# Nanobody changes at the RuvC interface

The target is crossover junction endodeoxyribonuclease RuvC from the Parcubacteria group: MKILGIDPGTHRIGYGLILRKNGLKPVAYGVIEIQEGSILIAAEQFQKLLEKLKPNLVAVEKLFFSKNRKTALSVAQTRGILMLKILENKIPLVEYGPMEIKQAVTGYGLSDKKAVSFMVKRFLNMPEISGYDDASDALAIAITAANRIHLNNNL

The starting binder is a 119-residue nanobody (VHH): QVQLVESGGGVVQPGRSLRLSCAASGFIFEFFPMGWYRQAPGKQRELVAYINIFGDSTRYADSVKGRFTISRDNSKNTMYLQMNSLKPEDTAVYYCARKPGERQPPDYWGQGTQVTVSS

This is the structural model for those sequences.
């Protein structure tokens, strides 16, 4: 089962594809760079991504509006475009809260982004040369879905 | 295990061409963006060229723009760098790199191939 996590941002879409088969394996991850206000380009790039990766399930973070309303509006626009493409392709879509994702990955719902990134790399056994990467949040969302949606394969 | 193996380096005269290849294995090549980096003696490693997962978006360092062309063949798990009109300042070790995005640091590197441009 291939699970795609998506982390929409103002200028970038983080994505992470994991395979759940006798454990979790990272299959793809990265960032799509998108100029703000280019909703058509964002939709086209994401459609191409879905066609290439062919996920069985897409997971996204629930919207949680914080102190920065300008950033939140831009993120909501991008997120809405991505959700439309997912639904148009008839791919199952699930949503998780921010604390739920942090709990699933680190065991602590108030963990910071560095702790999440560190645990994602350890959980997926990802050897890297350095530091924090922008795909970590998307992979964390995918891991959460893997732990929550597919609790039993004999259904 | 991820492996990136460069080939096609060598010694050439100024104005000549070389084509570098990067053979990839241990991952699904078509699912990752790729880049070429180079490191000249006494300098920091620099990005030379970038190509996205679709092969339809590329970026180049200003010093090579119009002379170098990055491409990929997903059916052969291979990335290429066509280097035309080579100059002595292009002398460097060239590295294949797997990148999660255009502005993201590589997560895997090849061992490098030497390109020397001299008369």
């Amino acid at each position: 089962m291939k699970i795609l996590g998506i982390d929409p941002g103002t200028h970038r879409i983080g994505y992470g594809l994991i395979l759940r088969k006798n454990g979790l394996k990272p299959v793809a991850y990265g960032v799509i760079e998108i100029q703000e206000g280019s909703i058509l380009i964002a939709a086209e790039q994401f459609q191409k991504l879905l066609e290439k990766l062919k996920p069985n399930l897409v997971a996204v973070e629930k919207l949680f509006f914080s102190k920065n309303r300008k950033t939140a509006l831009s993120v909501a626009q991008t997120r809405g475009i991505l959700m439309l493409k997912i639904l148009e392709n008839k791919i199952p879509l699930v949503e998780y809260g921010p604390m739920e994702i942090k709990q699933a990955v680190t065991g602590y719902g108030l963990s910071d982004k560095k702790a999440v990134s560190f645990m994602v790399k350890r959980f997926l056994n990802m050897p890297e040369i350095s530091g924090y990467d922008d795909a970590s949040d998307a992979l964390a969302i995918a891991i959460t879905a893997a732990n929550r949606i597919h609790l039993n394969n004999n259904l | 295990q991820v492996q990136l193996v460069e080939s096609g380096g060598g010694v050439v005269q100024p104005g000549r061409s070389l084509r570098l290849s990067c053979a990839a294995s241990g991952f699904i090549f078509e699912f990752f963006p790729m880049g070429w980096y180079r490191q000249a003696p006494g300098k920091q490693r620099e990005l030379v060229a970038y190509i996205n997962i679709f092969g339809d978006s590329t970026r180049y360092a200003d010093s090579v723009k119009g002379r170098f062309t990055i491409s990929r063949d997903n059916s052969k798990n291979t990335m290429y760098l066509q280097m035309n009109s080579l100059k002595p300042e292009d002398t460097a070790v060239y590295y294949c790199a797997r990148k999660p995005g255009e502005r993201q640091p590589p997560d895997y590197w090849g061992q490098g191939t030497q390109v020397t441009v001299s008369s």

The site centres on a target strand running from V27 to E33. On one side, a target helix presents K48, L49, K52 and L53; on the other, a target loop leads from P127 to D134. Numbering is sequential along each chain and follows no antibody scheme.

All structures and binding outcomes here are computational predictions, and none comes from an assay. Each candidate is built from and compared with the template, the best design so far.

## 1. F31I+F54R+R98P+P106D

Binder F31 rests on target V27, A28, K52 and L53, and binder F54 on target K48, L49 and K52. Binder R98 hydrogen-bonds to target Y29, while binder P106 has no lasting contact. As a result of these changes, predicted affinity decreases sharply.

No reliable binding geometry emerges. Arginine beside the target's lysines may be repelled, and proline cannot replace R98's hydrogen bond, but neither effect is isolated.

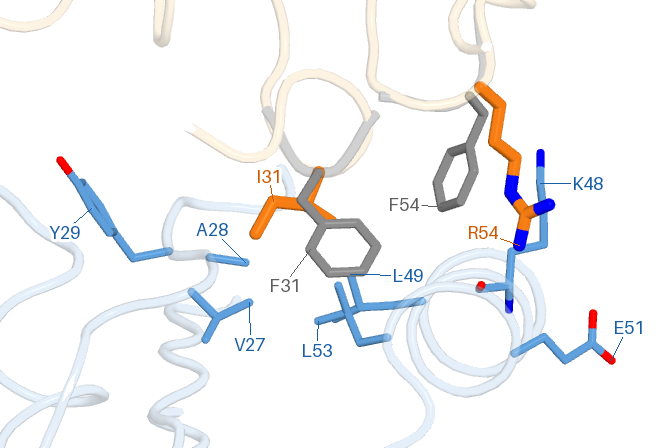
F31I and F54R overlaid on the template's pose, with old side chains gray, new ones orange and target residues, including V27, K48 and L49, blue. Here and below, any dashes link polar atoms that lie close in one sampled model; the text follows the consensus of the predictions, so the two can differ.

## 2. F31W+F32W+D56N+E102D

Binder F31 and F32 cover target V27 and A28. Binder D56 forms a salt bridge with target K48, and binder E102 grazes target E33. The way I read the prediction, this set is a large loss for binding.

The candidate cannot be placed with confidence. The tryptophans may be too bulky for the strand surface, and asparagine gives up the charge that pairs with target K48.

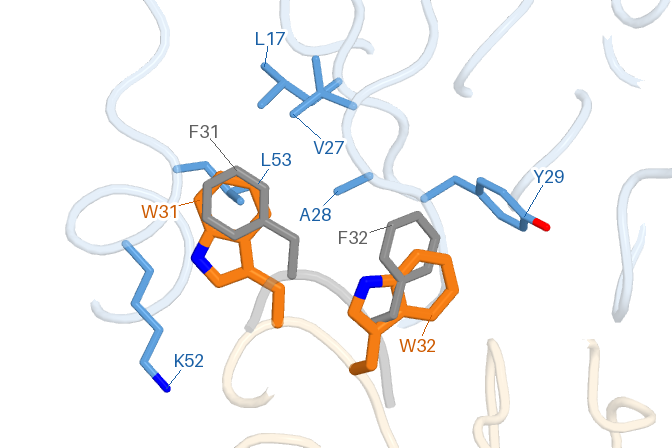
F31W and F32W beside target V27, A28, Y29 and L53.

## 3. F31Y+F32P+I53T+Y108F

Binder F31 and F32 lie on the target strand, binder I53 leans on target K52, and binder Y108 meets target P127. Versus the template, this variant is predicted to be a much weaker binder.

Its position on the target is uncertain. Proline removes an aromatic face and could distort CDR1, although the other changes may contribute.

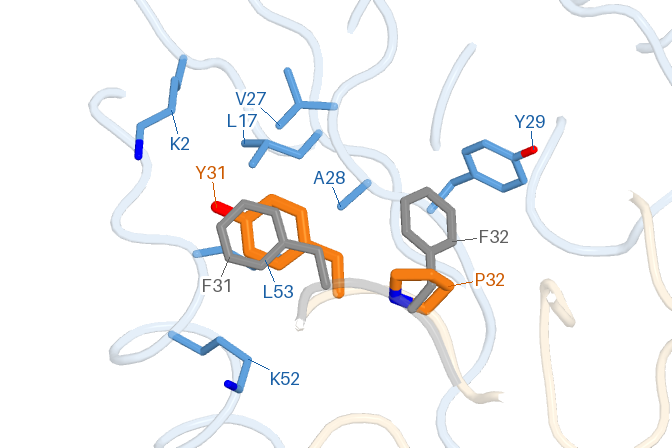
F31Y and F32P overlaid on the template's pose near target V27, A28 and Y29.

## 4. F54M

The ring of binder F54, in CDR2, lies against K48, L49 and K52 of the target helix. With F54M present, the binder's hold on the target is expected to loosen greatly.

This change alone leaves no dependable pose. Methionine is also hydrophobic, which suggests that the leucine and lysine stems here suit a broad, rigid ring better than a flexible chain.

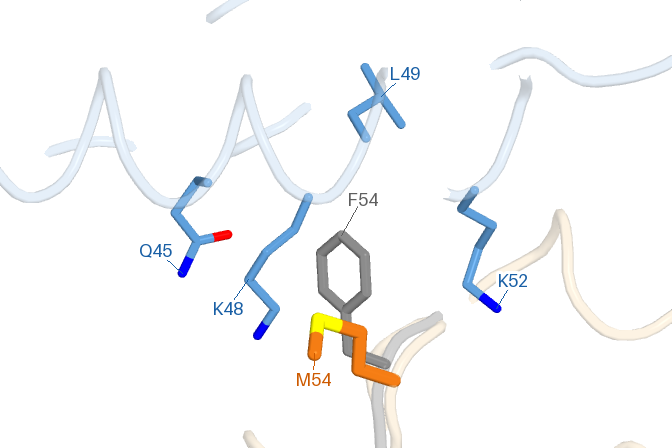
F54M overlaid on the template's pose beside target Q45, K48, L49 and K52.

## 5. R98K+R103Y+Q104Y+Y108Q

In the binder's CDR3, R98 bonds to target Y29, R103 touches target E33, Q104 contacts target V31 and D134, and Y108 meets target P127. Modelled against the target, this variant shows a large loss in affinity.

No trustworthy contacts can be assigned. Lysine may miss the bond that arginine makes, and adjacent tyrosines may fit poorly, but the causes cannot be separated.

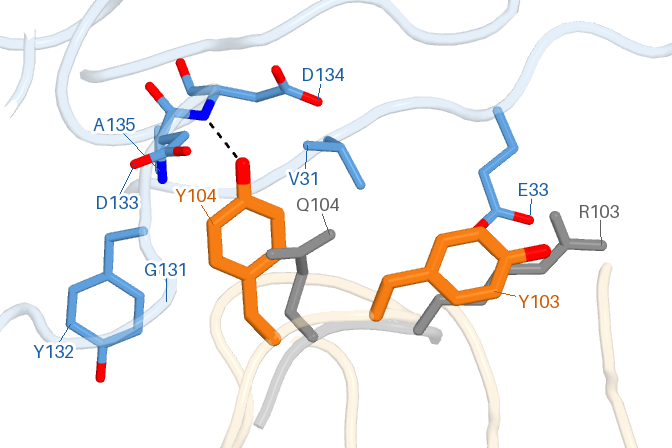
Q104Y and R103Y near target V31, E33, Y132 and D134.

## 6. F54L+P100L+E102D+D107Y

Binder F54 sits on the target helix, and binder P100 touches target Y29 while pairing backbones with target V31. Binder E102 brushes target E33, and binder D107 hydrogen-bonds to target Y29. With the template as reference, computed affinity following these changes decreases steeply.

The binding geometry is unresolved. Losing the F54 ring is a plausible cause, given candidate 4, so little can be concluded about the other changes.

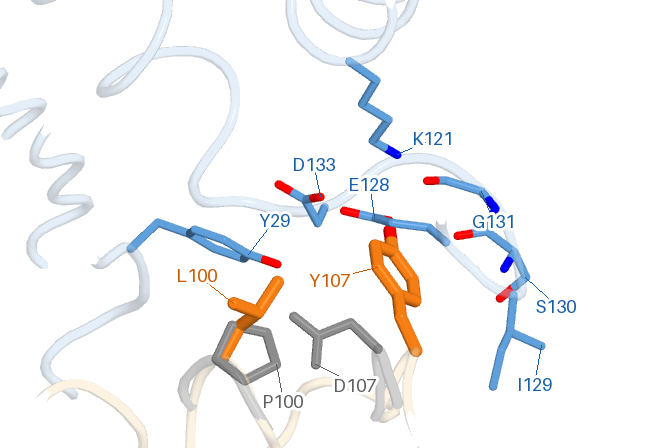
P100L and D107Y overlaid on the template's pose near target Y29, I129 and S130.

## 7. R98Y

Binder R98, at the start of CDR3, hydrogen-bonds to target Y29. As a result of R98Y, predicted affinity falls a long way.

The tyrosine finds no consistent partner. Binder R103 gains a backbone hydrogen bond to target E33, and binder Q104 and D107 settle against target Y132 and S130, respectively. These additions apparently cannot make up for a long hydrogen-bond donor that reaches target Y29.

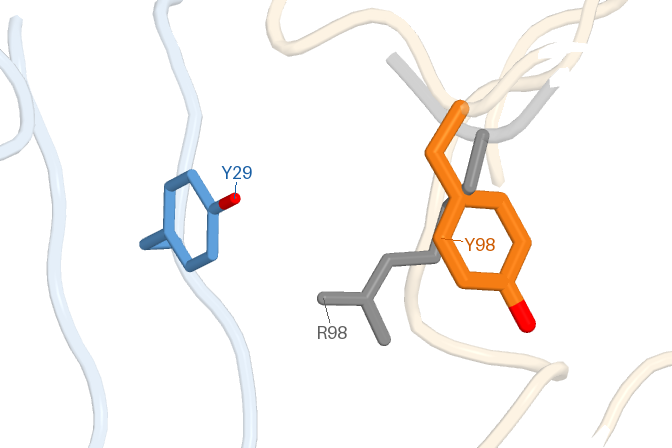
R98Y beside target Y29.

## 8. P100I

Binder P100 rests against target Y29 and shares a backbone hydrogen bond with target V31. The way I see it, P100I is a predicted gain for binding.

Isoleucine keeps both interactions and also reaches target Y132. Its branched hydrocarbon probably fills space between the target's tyrosines that proline leaves open. P100I enters the template.

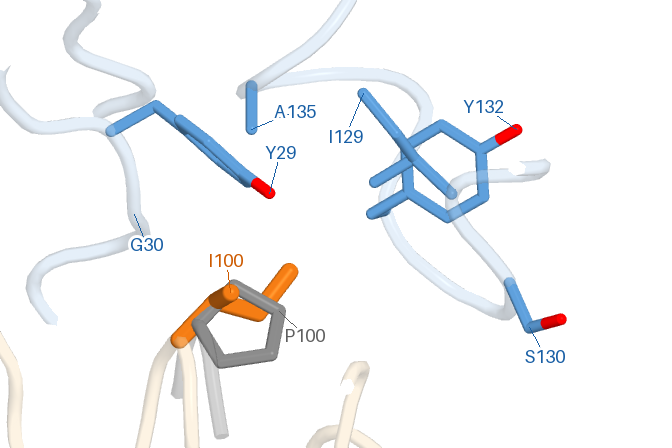
P100I among target Y29, G30, I129 and Y132.

## 9. I53L

Binder I53, in CDR2, leans on target K52. Versus the template, the I53L variant is probably the stronger binder, according to the prediction.

Leucine touches the same lysine, while binder Q104 loses a hydrogen bond it makes to target E33 in the template. The contacts do not explain the gain, though leucine's shape may fit more comfortably. I53L is carried forward with P100I.

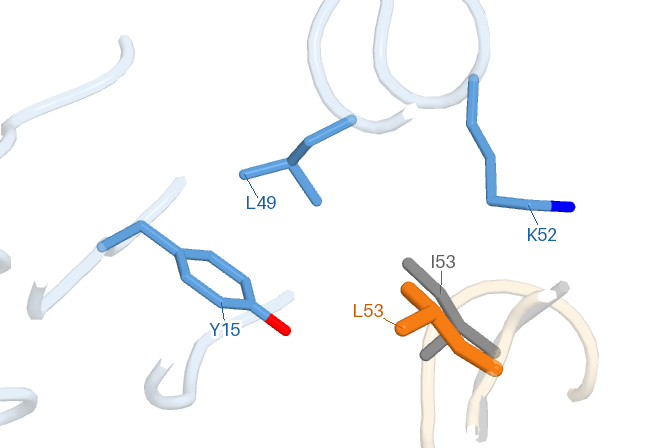
I53L near target Y15, L49 and K52.

## 10. F31Y+Q104E+P105L+D107W

In the current template, binder F31 spans the target strand and helix, and binder Q104 touches target V31. Binder P105 and D107 both lie against target Y132 and make backbone hydrogen bonds to it, with D107 also bonding to target Y29. With these changes present, the binder's modelled hold loosens considerably.

Binder Y31 keeps the old ring's partners, and binder E104 forms a salt bridge with target R12 and touches target Y132. Binder L105 and W107 keep their backbone bonds, but W107 meets target E128 and loses target Y29. Binder F32 leaves target V27, and binder R103 nears the like-charged target R12. The lost Y29 bond and this repulsion may outweigh the new salt bridge.

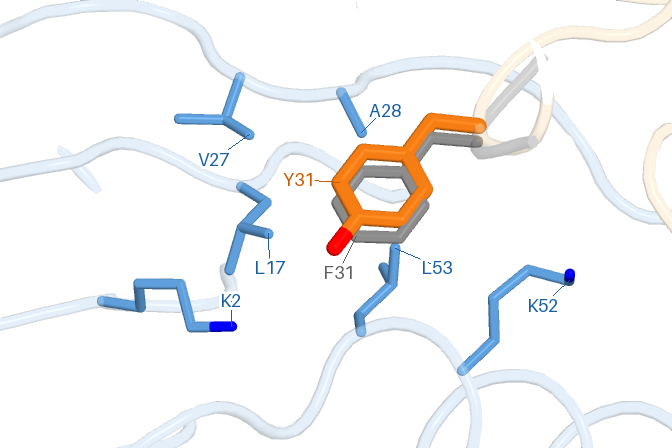
F31Y among target V27, A28, K52 and L53.

## 11. I100F

Binder I100 now nestles against target Y29, G30 and Y132, with its backbone bonded to target V31. Evaluated against the target, I100F gives a predicted loss in affinity.

The ring keeps these contacts and adds target I129 and G131. However, binder P105 and D107 lose their backbone bonds to target Y132, and P105 no longer rests on it. The larger side chain seems to win contacts at its neighbours' expense.

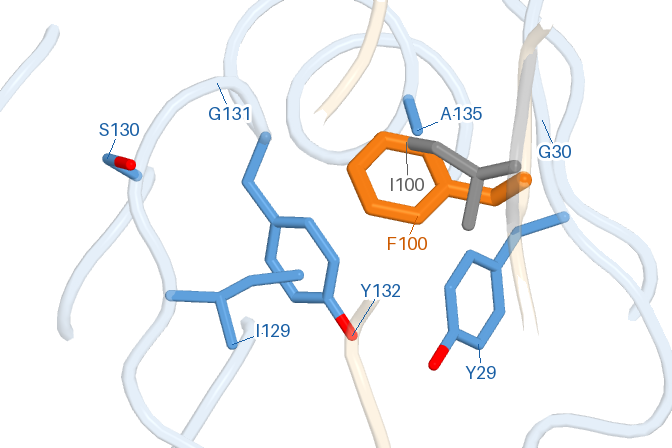
I100F among target Y29, I129, G131 and Y132.

## 12. L53F+I100L+G101K+Y108N

Binder L53 contacts target K52, and binder I100 contacts target Y29, G30 and Y132. Binder G101 and Y108 only skim target V31 and P127, respectively. Predicted affinity following these changes, relative to the template, decreases greatly.

No convincing pose is found. Replacing glycine with lysine could crowd the target strand or restrict the CDR3 turn, but that change is not tested alone.

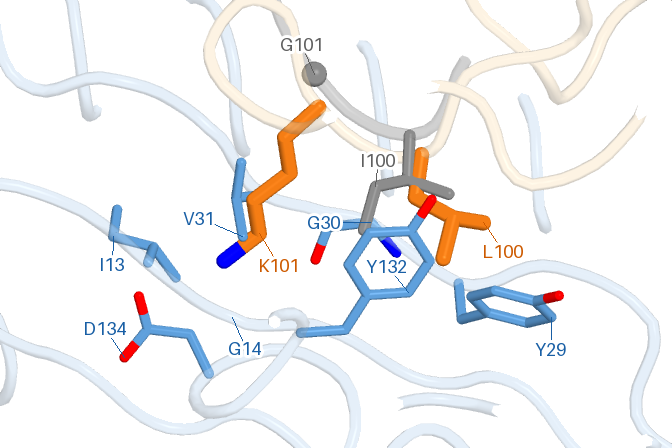
I100L and G101K overlaid on the template's pose near target Y29, V31 and Y132.

## 13. P105A

Binder P105 lies against target Y132 and makes a backbone hydrogen bond to it. After P105A, computed affinity holds at about the same level.

Alanine gives up those contacts and just grazes target S130. Binder Q104 regains its bond to target E33, while binder I100 leaves target G30. The gains and losses may roughly cancel, and the template keeps P105.

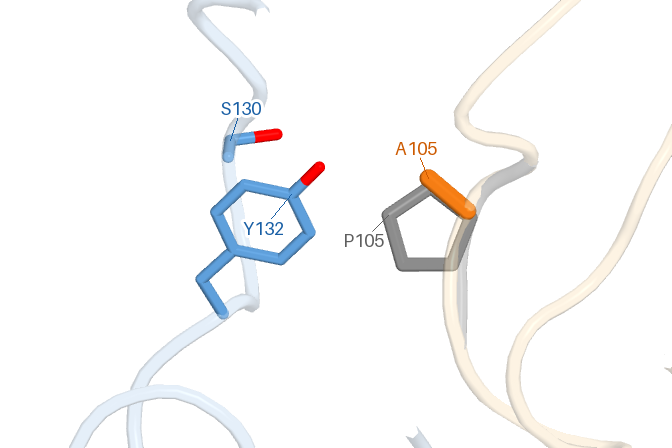
P105A beside target S130 and Y132.

## 14. P106W

Binder P106 makes a backbone hydrogen bond to target Y132 in the template. As I read the calculation, P106W is a major loss for binding.

The candidate has no well-defined placement. Proline may hold CDR3 in a shape that suits the target loop, or tryptophan may simply be too large.

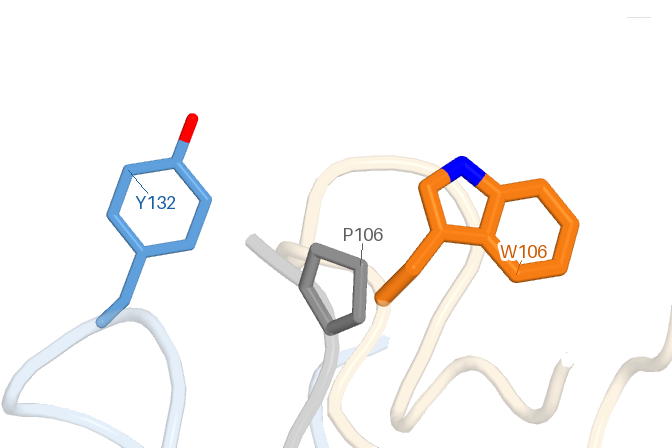
P106W beside target Y132.

## 15. S57Y+K99G+I100G+P105A

Binder S57 and K99 have no persistent target contacts. Binder I100 engages target Y29, G30, V31 and Y132, and binder P105 also engages target Y132. Versus the template, this variant is predicted to be the stronger binder.

The pose shifts. Binder Y57 lies against target E33 and Q35, and binder Y50 now touches and hydrogen-bonds to that same glutamate. Binder A105 contacts target G131 and pairs backbones with target Y132, while binder F31 gains a backbone bond to target Y15. Neither new glycine holds a contact, binder L53 leaves target K52, and binder D107 leaves target Y132.

The glycines may let CDR3 resettle while the tyrosine widens the interface, but no single change can take the credit. All four enter the template.

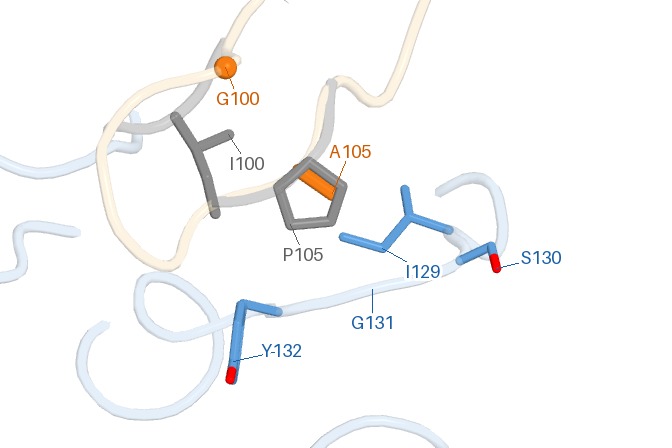
I100G and P105A near target I129 through Y132, with the earlier binder overlaid on the new pose.

## 16. D107Y

Binder D107 sits against target Y29 and hydrogen-bonds to it. With D107Y present, the binder's hold is expected to loosen markedly.

The tyrosine contacts target P127 and E128 instead. Binder R103 loses its contact with target Y132 and its backbone bond to target D134, although it also escapes the like charge of target K113. A short acceptor beside target Y29 probably helps keep CDR3 seated. The template retains D107.

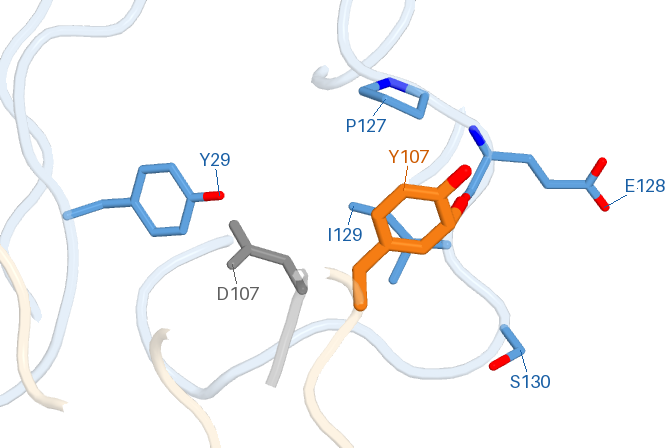
D107Y near target Y29, P127 and E128.

## The resulting design

Candidate 15 is the best overall, with a confidently modelled interface and far better predicted binding than the start. It carries I53L+S57Y+K99G+P100G+P105A relative to the starting nanobody.

Its sequence is: QVQLVESGGGVVQPGRSLRLSCAASGFIFEFFPMGWYRQAPGKQRELVAYINLFGDYTRYADSVKGRFTISRDNSKNTMYLQMNSLKPEDTAVYYCARGGGERQAPDYWGQGTQVTVSS

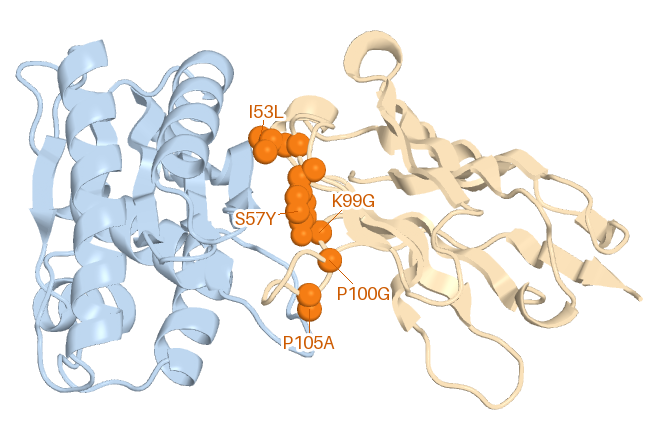
The whole final complex, with the target pale blue, the binder pale orange and side chains that differ from the start as orange spheres.

## What the predictions favor

The predictions favor phenylalanine at binder positions 31, 32 and 54, covering the target strand and helix, though only F54 is tested alone. Acidic binder E30 and D56 complement target K52 and K48. Leucine is preferred to isoleucine at binder position 53 and ends up against target Y15, while binder Y50 and Y57 extend the aromatic surface to target E33.

In CDR3, the favored partners for target Y29 are the long donor R98 and the short acceptor D107. In the final pose, binder E102 and R103 form salt bridges with target R12 and D134, respectively. Polar binder Q104 bonds to target D133, and small binder A105 pairs backbones with target Y132. Binder position 100 depends on context: isoleucine suits the earlier pose, while glycine works as part of the combination that shifts it.

The predictions argue against removing the binder's F54 ring or placing bulky aromatics at binder positions 98, 100, 106 and 107. Extra contacts tend not to pay when they cost a hydrogen bond to target Y29.